# An antibody Fv against a Mu-like prophage FluMu N-terminal domain-containing protein

A glutamate surrounded by lysines on an exposed helix is the landmark of this site, which belongs to a Mu-like prophage FluMu N-terminal domain-containing protein from bacterium ADurb.Bin236. Every structure and binding outcome here is computed, not measured.

Target: MIKIRNLTPGILHIPAAKLRLQGNAVTGVPEITPEIKKQIDAGRIAVVTDEEAAKAPAPKLPAPPADYQKLDEADAIEFVEDATDPKVIQTILQTEQRGSVIKALKERLKEIGDARK

Starting Fv: VH: EVQLAESGGGLVQPGGSLRLSCAASGFTLSDYFMHWVRQVTGNGLEWVSTIWTKGSIDYSDSVKGRFTVSRENAKNALFLQINGLRAGDTAVYYCAREPDEDIKEEGLWGRGTLVTVSS VL: DIQMTQSPSSLSASLGDRVTITCRASQTVNRFLNWYQQKPGKAPKLLIYGASNLEIGVPSRFSGSGSGTDFTLTISSLQPEDFATYYCQQDNILQPWTFGQGTRLEIK

Here is the predicted structure of the unmutated complex.
Amino acid sequence: MIKIRNLTPGILHIPAAKLRLQGNAVTGVPEITPEIKKQIDAGRIAVVTDEEAAKAPAPKLPAPPADYQKLDEADAIEFVEDATDPKVIQTILQTEQRGSVIKALKERLKEIGDARK
Amino acid sequence: EVQLAESGGGLVQPGGSLRLSCAASGFTLSDYFMHWVRQVTGNGLEWVSTIWTKGSIDYSDSVKGRFTVSRENAKNALFLQINGLRAGDTAVYYCAREPDEDIKEEGLWGRGTLVTVSS
Amino acid sequence: DIQMTQSPSSLSASLGDRVTITCRASQTVNRFLNWYQQKPGKAPKLLIYGASNLEIGVPSRFSGSGSGTDFTLTISSLQPEDFATYYCQQDNILQPWTFGQGTRLEIK
């Protein structure tokens, strides 16, 4: 068995290989098929040793919508103000660079936290 | 052009009170996260309080229940009411604004106002 | 609260030296780590935000790096105006601001 890890933050689905991997998940496969190799070449999957697989990072949180990065500032703020999952907001904050959107993300996360108290 | 000016510091006896003011000019104070930070002379910086743009307020545990932040948008000013003062509250008190990365404006701190609690 | 530990607490250096100051967080702050410079009698001045972004007007000899828990401020060639105290500060949105204890940089 060859062990592979999903290096992307979201669910990686390879229908031809009958694989569905959550972000950062490790699974065993009997061989590296062409479909799996395509993902390795794209940097979305890595072959890992048993030692590397046992040293798994924390489970990945739900990814934001696939088209989030295409939203302009105003549309991104609107999305953030409607968001209800603090883990999605935290995921976006890891890479968001627009100062006004970062402010909206922080304020929304504060709002959600205050409501749960 | 863009400035913060603290005032209201002074000498006070233990258990006393002061009202610190932070006047903003050149920007709208309510558009930014605003902070109170204090510094004992020759020592490090200690966060005191944050007011969020929508008006929610957080306090450090060391001041909770004794300090109250308020914001008066008509005056473009932030206030810190400090009650039940102790020797450990002696510090220079700064107000600070988050940087505006979209307009490439720097982060902004006032010059501070000194609060001295005599024992 | 997230505790920030700076190293070293004080440092003597000569003009032209490369200086490195480190900051360690007790838990991850992602990239939300700021560096400040403070001179006696003055308010702190923001140098670096988001671990590695230079604030407006800050000379390019200053740089920041790191993410998660381990961060570094580097001054590539020390100038006379760089003798000051430096603070790291986290502003991770889940935690109140916390500052490192400071690093005093003095002329050797």

That glutamate is Glu107, flanked by Lys103, Lys106 and Lys110. HC and LC mark the antibody's heavy and light chains, each numbered sequentially; unmarked residues are the target's. Each variant is built on, and compared with, the best design so far, the incumbent.

## HC Lys54Trp/LC Ile93Leu

HC Lys54 lies against Glu107, hydrogen-bonds to it through the backbone and forms a salt bridge with Glu111; LC Ile93 rests on Lys106 and Leu109. With both mutations made, the predicted grip is far looser. No reliable pose emerges. Losing the salt bridge could contribute, but the two effects cannot be separated.

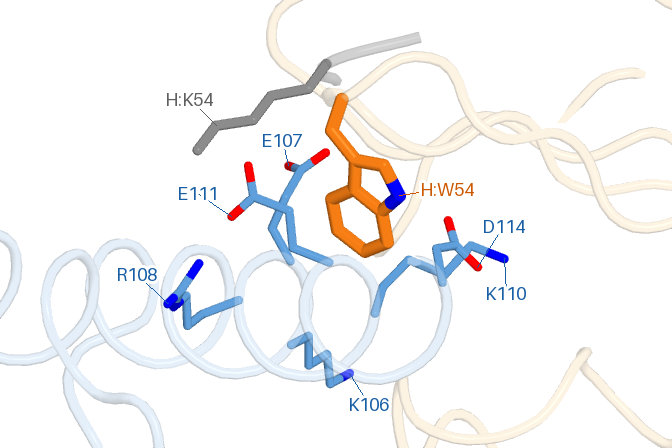
HC Lys54Trp laid onto the earlier pose near Glu107 and Glu111, with the old side chain gray, the new one orange and target residues blue. Only one of the repeated predictions is pictured each time, with dashes for its possible hydrogen bonds; the discussion ignores those that don't recur across predictions.

## HC Trp52Leu/Glu101Pro

HC Trp52 spans Lys106, Glu107 and Lys110, while HC Glu101 grazes Gly99 and Ile102. This variant is predicted to bind about as strongly as the incumbent. The leucine keeps Glu107 and Lys110, the proline meets Gly99, and LC Asp91 gains a backbone hydrogen bond to Lys106, perhaps offsetting the lost ring.

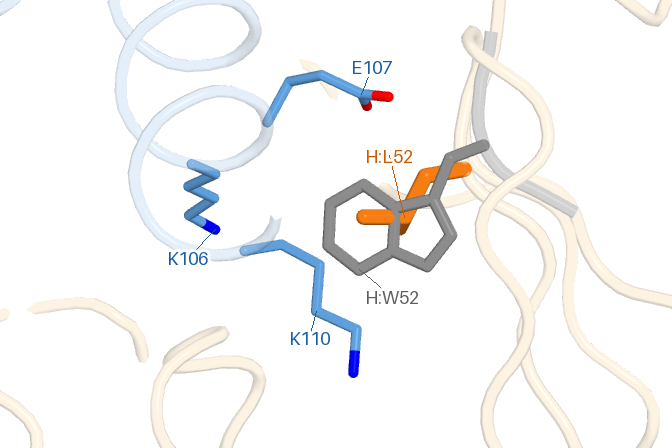
HC Trp52Leu beside Lys106, Glu107 and Lys110.

## HC Phe33Gly/Asp102Asn

HC Phe33 covers Lys103, Lys106 and Glu107. HC Asp102 hydrogen-bonds to the backbone of Gly99 and Ser100, close to the like-charged Glu73. Modelled binding is sharply reduced, and the pose is uncertain. Any relief of repulsion is presumably outweighed by losing the ring or weakening those bonds.

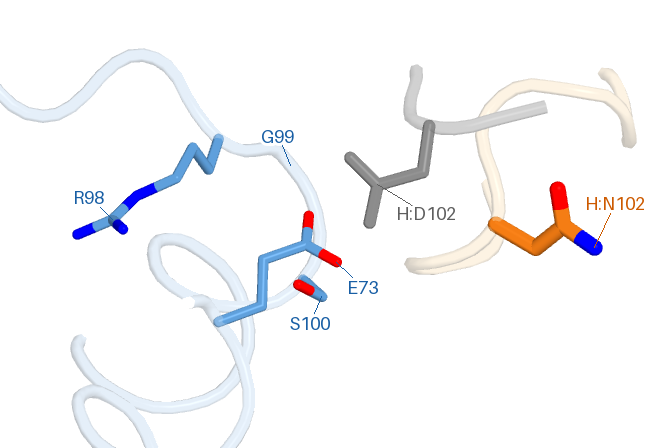
HC Asp102Asn with Glu73, Gly99 and Ser100.

## HC Phe33His/LC Asp91Tyr

HC Phe33 changes again, alongside LC Asp91, which only brushes Lys106. The variant is expected to bind much less strongly and has no dependable pose. Histidine may be too polar for the lysines' aliphatic stems, though the bulky tyrosine could also be responsible.

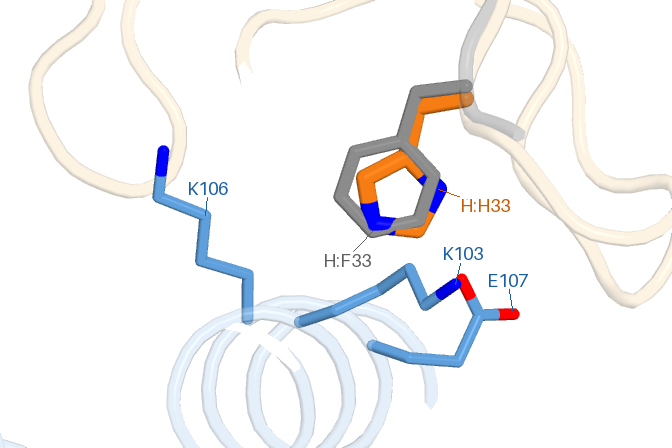
HC Phe33His beside Lys103, Lys106 and Glu107.

## HC Trp52Leu/LC Asn92Tyr

The tryptophan over Lys106, Glu107 and Lys110 is replaced together with LC Asn92, which has no lasting contact. In the prediction, this pair matches the incumbent. The leucine again loses Lys106 and the tyrosine finds no steady partner. An HC Lys54 salt bridge to Glu81 and the LC Asp91 bond to Lys106 appear, possibly compensating.

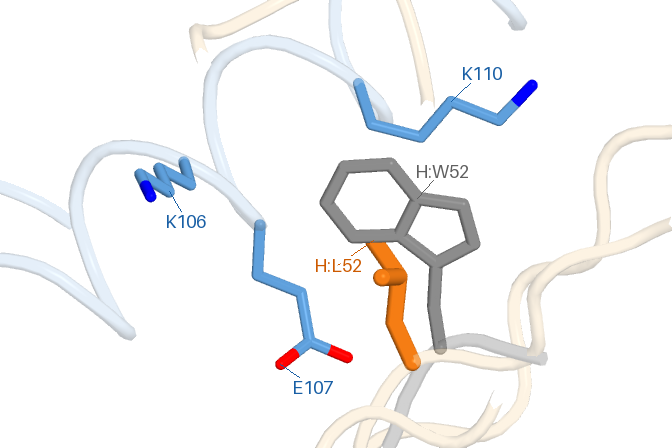
HC Trp52Leu with Lys106, Glu107 and Lys110.

## HC Phe33His/LC Leu94Gly

HC Phe33 sits over Lys103, Lys106 and Glu107, and LC Leu94 leans on Leu109. My read of the prediction is a probable loss in affinity. The pose is again unresolved. Every replacement of HC Phe33 has accompanied a decline, suggesting that its nonpolar ring matters, although none was made alone.

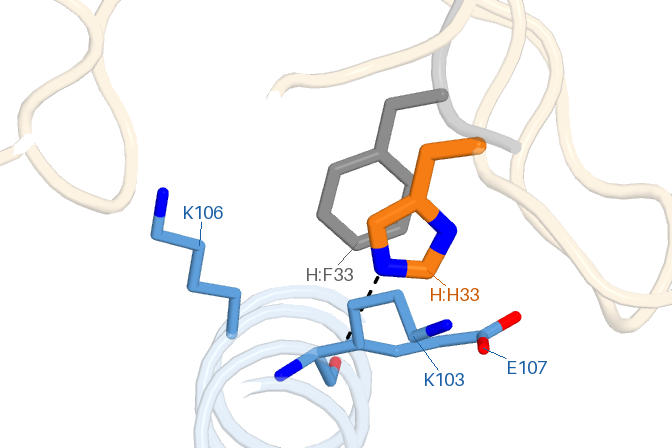
HC Phe33His near Lys103, Lys106 and Glu107.

## LC Asp91Arg/Ile93Val

LC Asp91 skims Lys106, and LC Ile93 contacts Lys106 and Leu109. Once both are changed, the Fv is expected to grip about as tightly as before. Valine, β-branched like isoleucine, preserves both contacts. The arginine brings a like charge near Lys106, so an acid seems dispensable here.

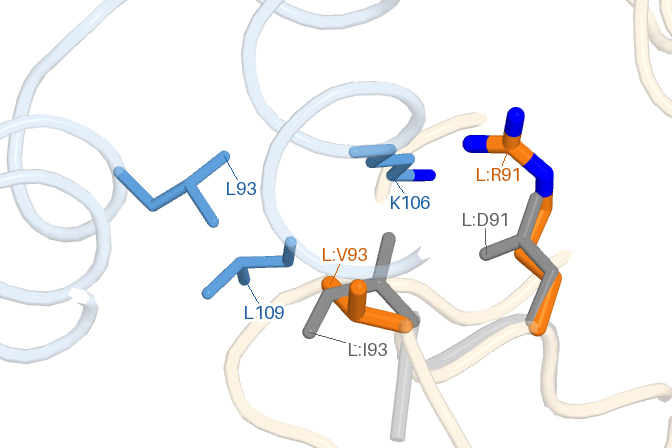
LC Asp91Arg/Ile93Val near Leu93, Lys106 and Leu109, with the old binder laid onto the new pose.

## HC Thr53Asp/Asp58Ser

HC Thr53 hydrogen-bonds to Glu107 through backbone and side chain; HC Asp58 forms a salt bridge with Lys110. This variant is computed to bind more weakly, and cannot be placed reliably. Either mutation could explain that: one sets an acid beside Glu107, and the other removes the charge partner of Lys110.

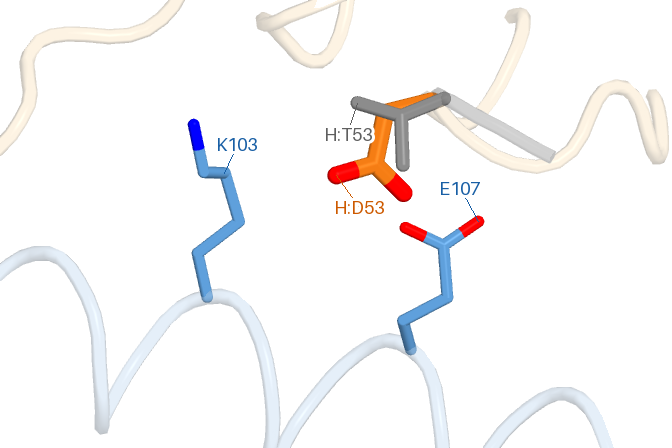
HC Thr53Asp laid onto the earlier pose beside Lys103 and Glu107.

## HC Asp31Ser/LC Asn92Tyr

HC Asp31 makes a backbone hydrogen bond to Lys103, while LC Asn92 has no steady partner. With these applied, predicted binding is enhanced, and the variant becomes the incumbent. The serine only grazes Lys103, and the tyrosine lightly touches Gln90, Leu93 and Lys106. LC Asp91 gains its backbone bond to Lys106, while LC Ile93 leaves Lys106 and LC Leu94 leaves Leu109. These contacts do not readily explain the gain.

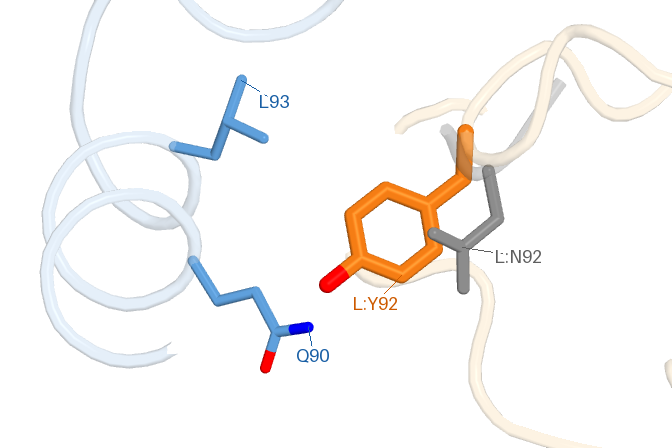
LC Asn92Tyr beside Gln90 and Leu93.

## HC Trp52Leu/LC Ile93Leu

HC Trp52 still spans Lys106, Glu107 and Lys110; LC Ile93 now lacks a steady contact. The variant is predicted to bind far less strongly. HC Leu52 loses Lys106, yet LC Leu93 reaches Gln90, Leu93 and Leu109, and LC Leu94 meets Lys110. The contacts leave so large a drop unexplained.

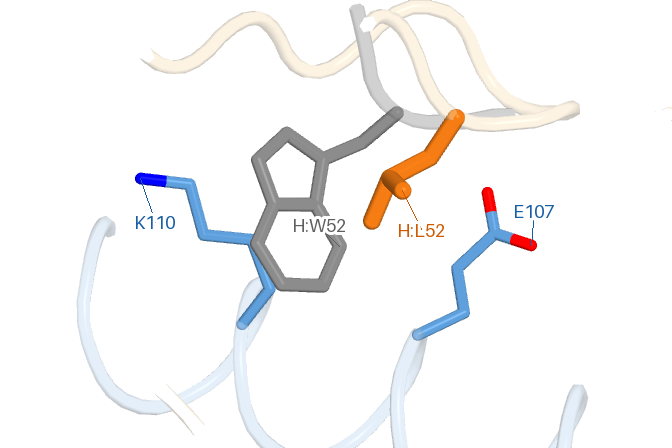
HC Trp52Leu near Glu107 and Lys110, with the old binder laid onto the new pose.

## HC Ser56Leu/Ile57Thr

In the incumbent, HC Ser56 just reaches Lys110 and Asp114, and HC Ile57 has no persistent contact. The pair outperforms it in predicted binding and is carried forward. The leucine lies against Lys110 and Glu111, the threonine backbone hydrogen-bonds to Lys110, and HC Asp58 closes against that lysine. Enclosing Lys110 plausibly outweighs the loss of the HC Phe33 contact and HC Glu98 salt bridge with Lys106.

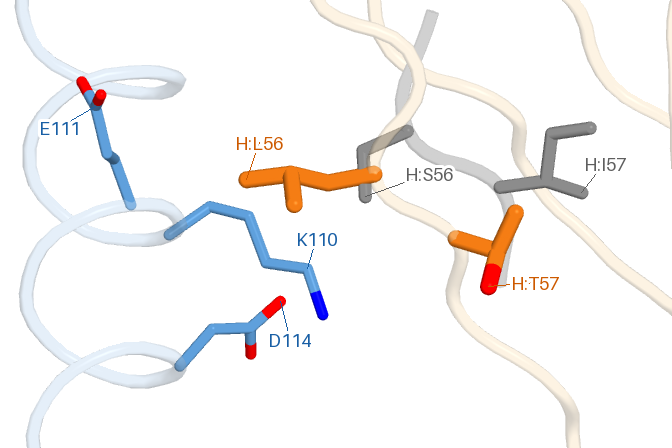
HC Ser56Leu/Ile57Thr with Lys110, Glu111 and Asp114.

## HC Tyr32Phe/LC Ile93Leu

HC Tyr32 makes no steady contact, while LC Ile93 now rests on Gln90 and Leu109. The prediction points to a large loss in affinity. The phenylalanine also lacks a partner. The leucine trades Leu109 for Leu93, which LC Tyr92 lets go, and LC Leu94 meets Leu109 and Lys110. Altered branching may be unsettling this loop.

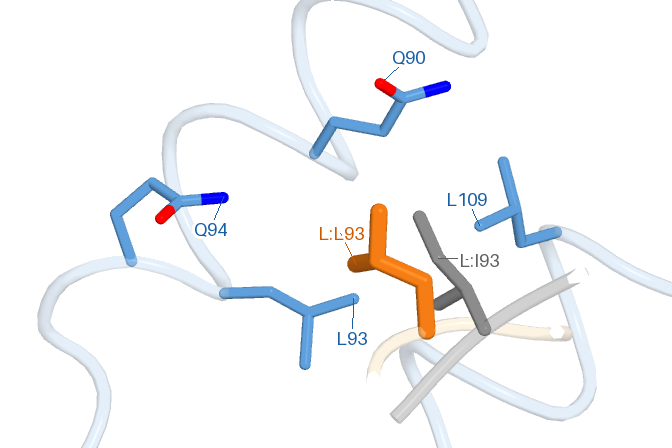
LC Ile93Leu among Gln90, Leu93, Gln94 and Leu109.

## HC Trp52Leu/LC Leu94Thr

HC Trp52 retains its span from Lys106 to Lys110, and LC Leu94 has no lasting contact. With both replaced, the modelled grip is much looser. The leucine loses Lys106, though the threonine, HC Phe33 and HC Glu98 all engage it; LC Ile93 leaves Gln90. Since HC Trp52Leu was tolerated earlier, the cost may reflect the new background or the threonine.

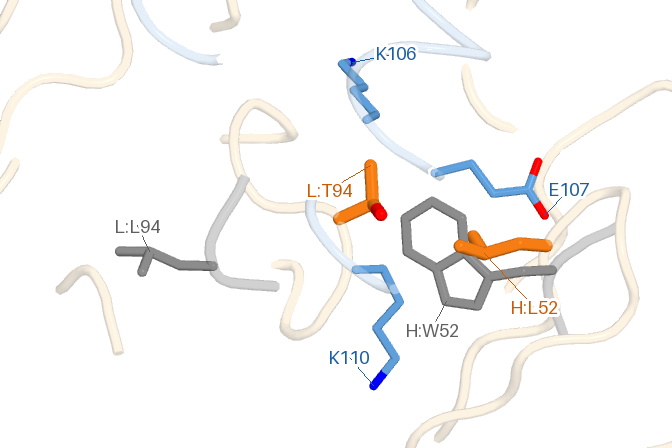
HC Trp52Leu/LC Leu94Thr with Lys106, Glu107 and Lys110.

## LC Asn53Lys/Ile93Leu

LC Asn53 has no regular partner; LC Ile93 touches Gln90 and Leu109. This variant is predicted to bind far more weakly. The lysine hydrogen-bonds to Gln97, LC Asp91 forms a salt bridge with Lys106, and HC Asp102 meets Gly99. The leucine, however, holds only Leu93, which again casts suspicion on it.

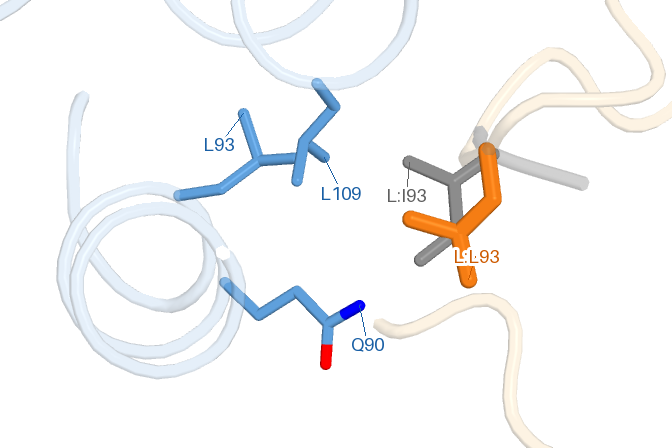
LC Ile93Leu near Gln90, Leu93 and Leu109.

## HC Trp52Leu/LC Ile93Leu on the current incumbent

This pair returns, replacing the ring across Lys106, Glu107 and Lys110 and the isoleucine against Gln90 and Leu109. Computed binding is greatly reduced. HC Leu52 loses Lys106, although HC Phe33 and Glu98 regain it, and LC Leu93 keeps only Gln90. HC Thr57 releases Lys110 and LC Tyr92 releases Leu93, suggesting disturbance at both ends of the interface.

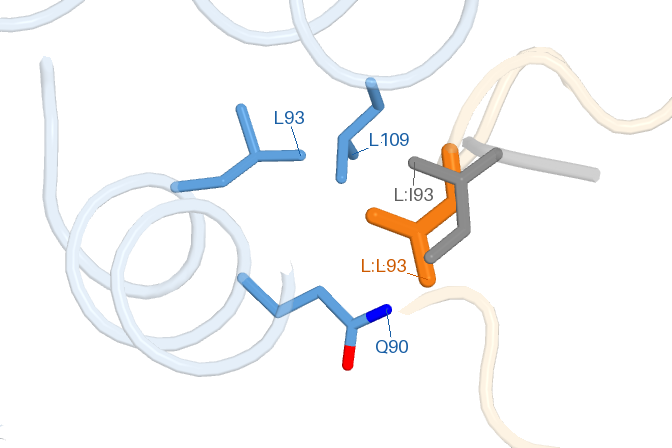
LC Ile93Leu with Gln90, Leu93 and Leu109, the old binder laid onto the new pose.

## HC Glu101Pro/LC Asn53Lys

HC Glu101 brushes Gly99, and LC Asn53 has no steady contact. The variant is expected to bind about as strongly as the incumbent, which stays. The proline settles on Gly99, the lysine bonds to Gln97, and HC Phe33 and Glu98 regain Lys106, without evident benefit. Tolerance of the lysine here further implicates LC Ile93Leu in their joint loss.

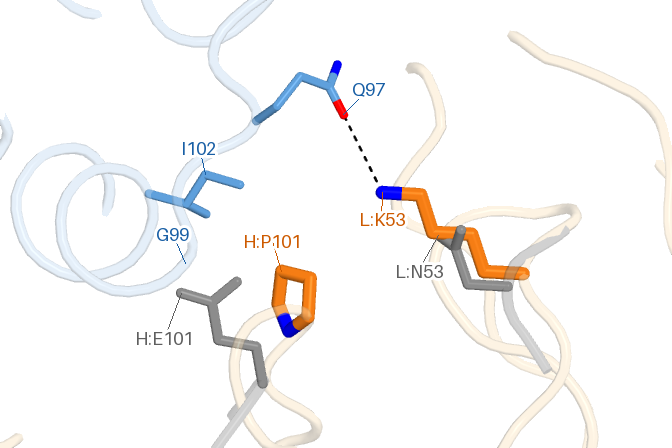
HC Glu101Pro/LC Asn53Lys with Gln97, Gly99 and Ile102.

## What the target wants

The best design carries HC Asp31Ser/Ser56Leu/Ile57Thr and LC Asn92Tyr. It is predicted to bind far better than the starting Fv, with a moderately confident interface.

Final Fv: VH: EVQLAESGGGLVQPGGSLRLSCAASGFTLSSYFMHWVRQVTGNGLEWVSTIWTKGLTDYSDSVKGRFTVSRENAKNALFLQINGLRAGDTAVYYCAREPDEDIKEEGLWGRGTLVTVSS VL: DIQMTQSPSSLSASLGDRVTITCRASQTVNRFLNWYQQKPGKAPKLLIYGASNLEIGVPSRFSGSGSGTDFTLTISSLQPEDFATYYCQQDYILQPWTFGQGTRLEIK

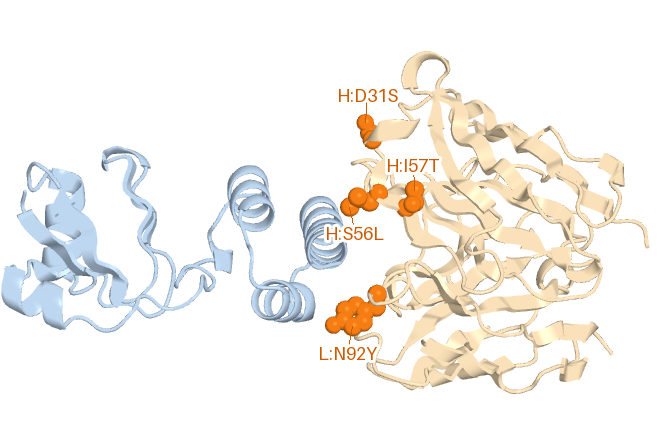
The final complex, with the target pale blue, the binder pale orange and the changed side chains as orange spheres.

The predictions favor nonpolar cover for the stems of the helix's charged residues, with polar partners at their tips. That means aromatic rings at HC Phe33 and, less certainly, HC Trp52, plus a hydrogen-bond donor for Glu107 at HC Thr53 and a positive charge for Glu111 at HC Lys54. Around Lys110, they favor HC Leu56 and Thr57 together, with the acid of HC Asp58.

In the light chain, LC Arg31 binds the backbone of Leu93, Gln94 and Glu96, and LC Phe32 covers Leu93, Ile102 and Lys106; neither was varied. LC Tyr92 now rests on Leu93, and LC position 93 appears to prefer a β-branched hydrophobe.

The predictions argue against leucine at LC position 93, which always accompanied a large loss, against glycine or histidine at HC position 33, and against disrupting the polar partners of Glu107 and Lys110. Because all mutations came in pairs, each single-position preference remains an inference.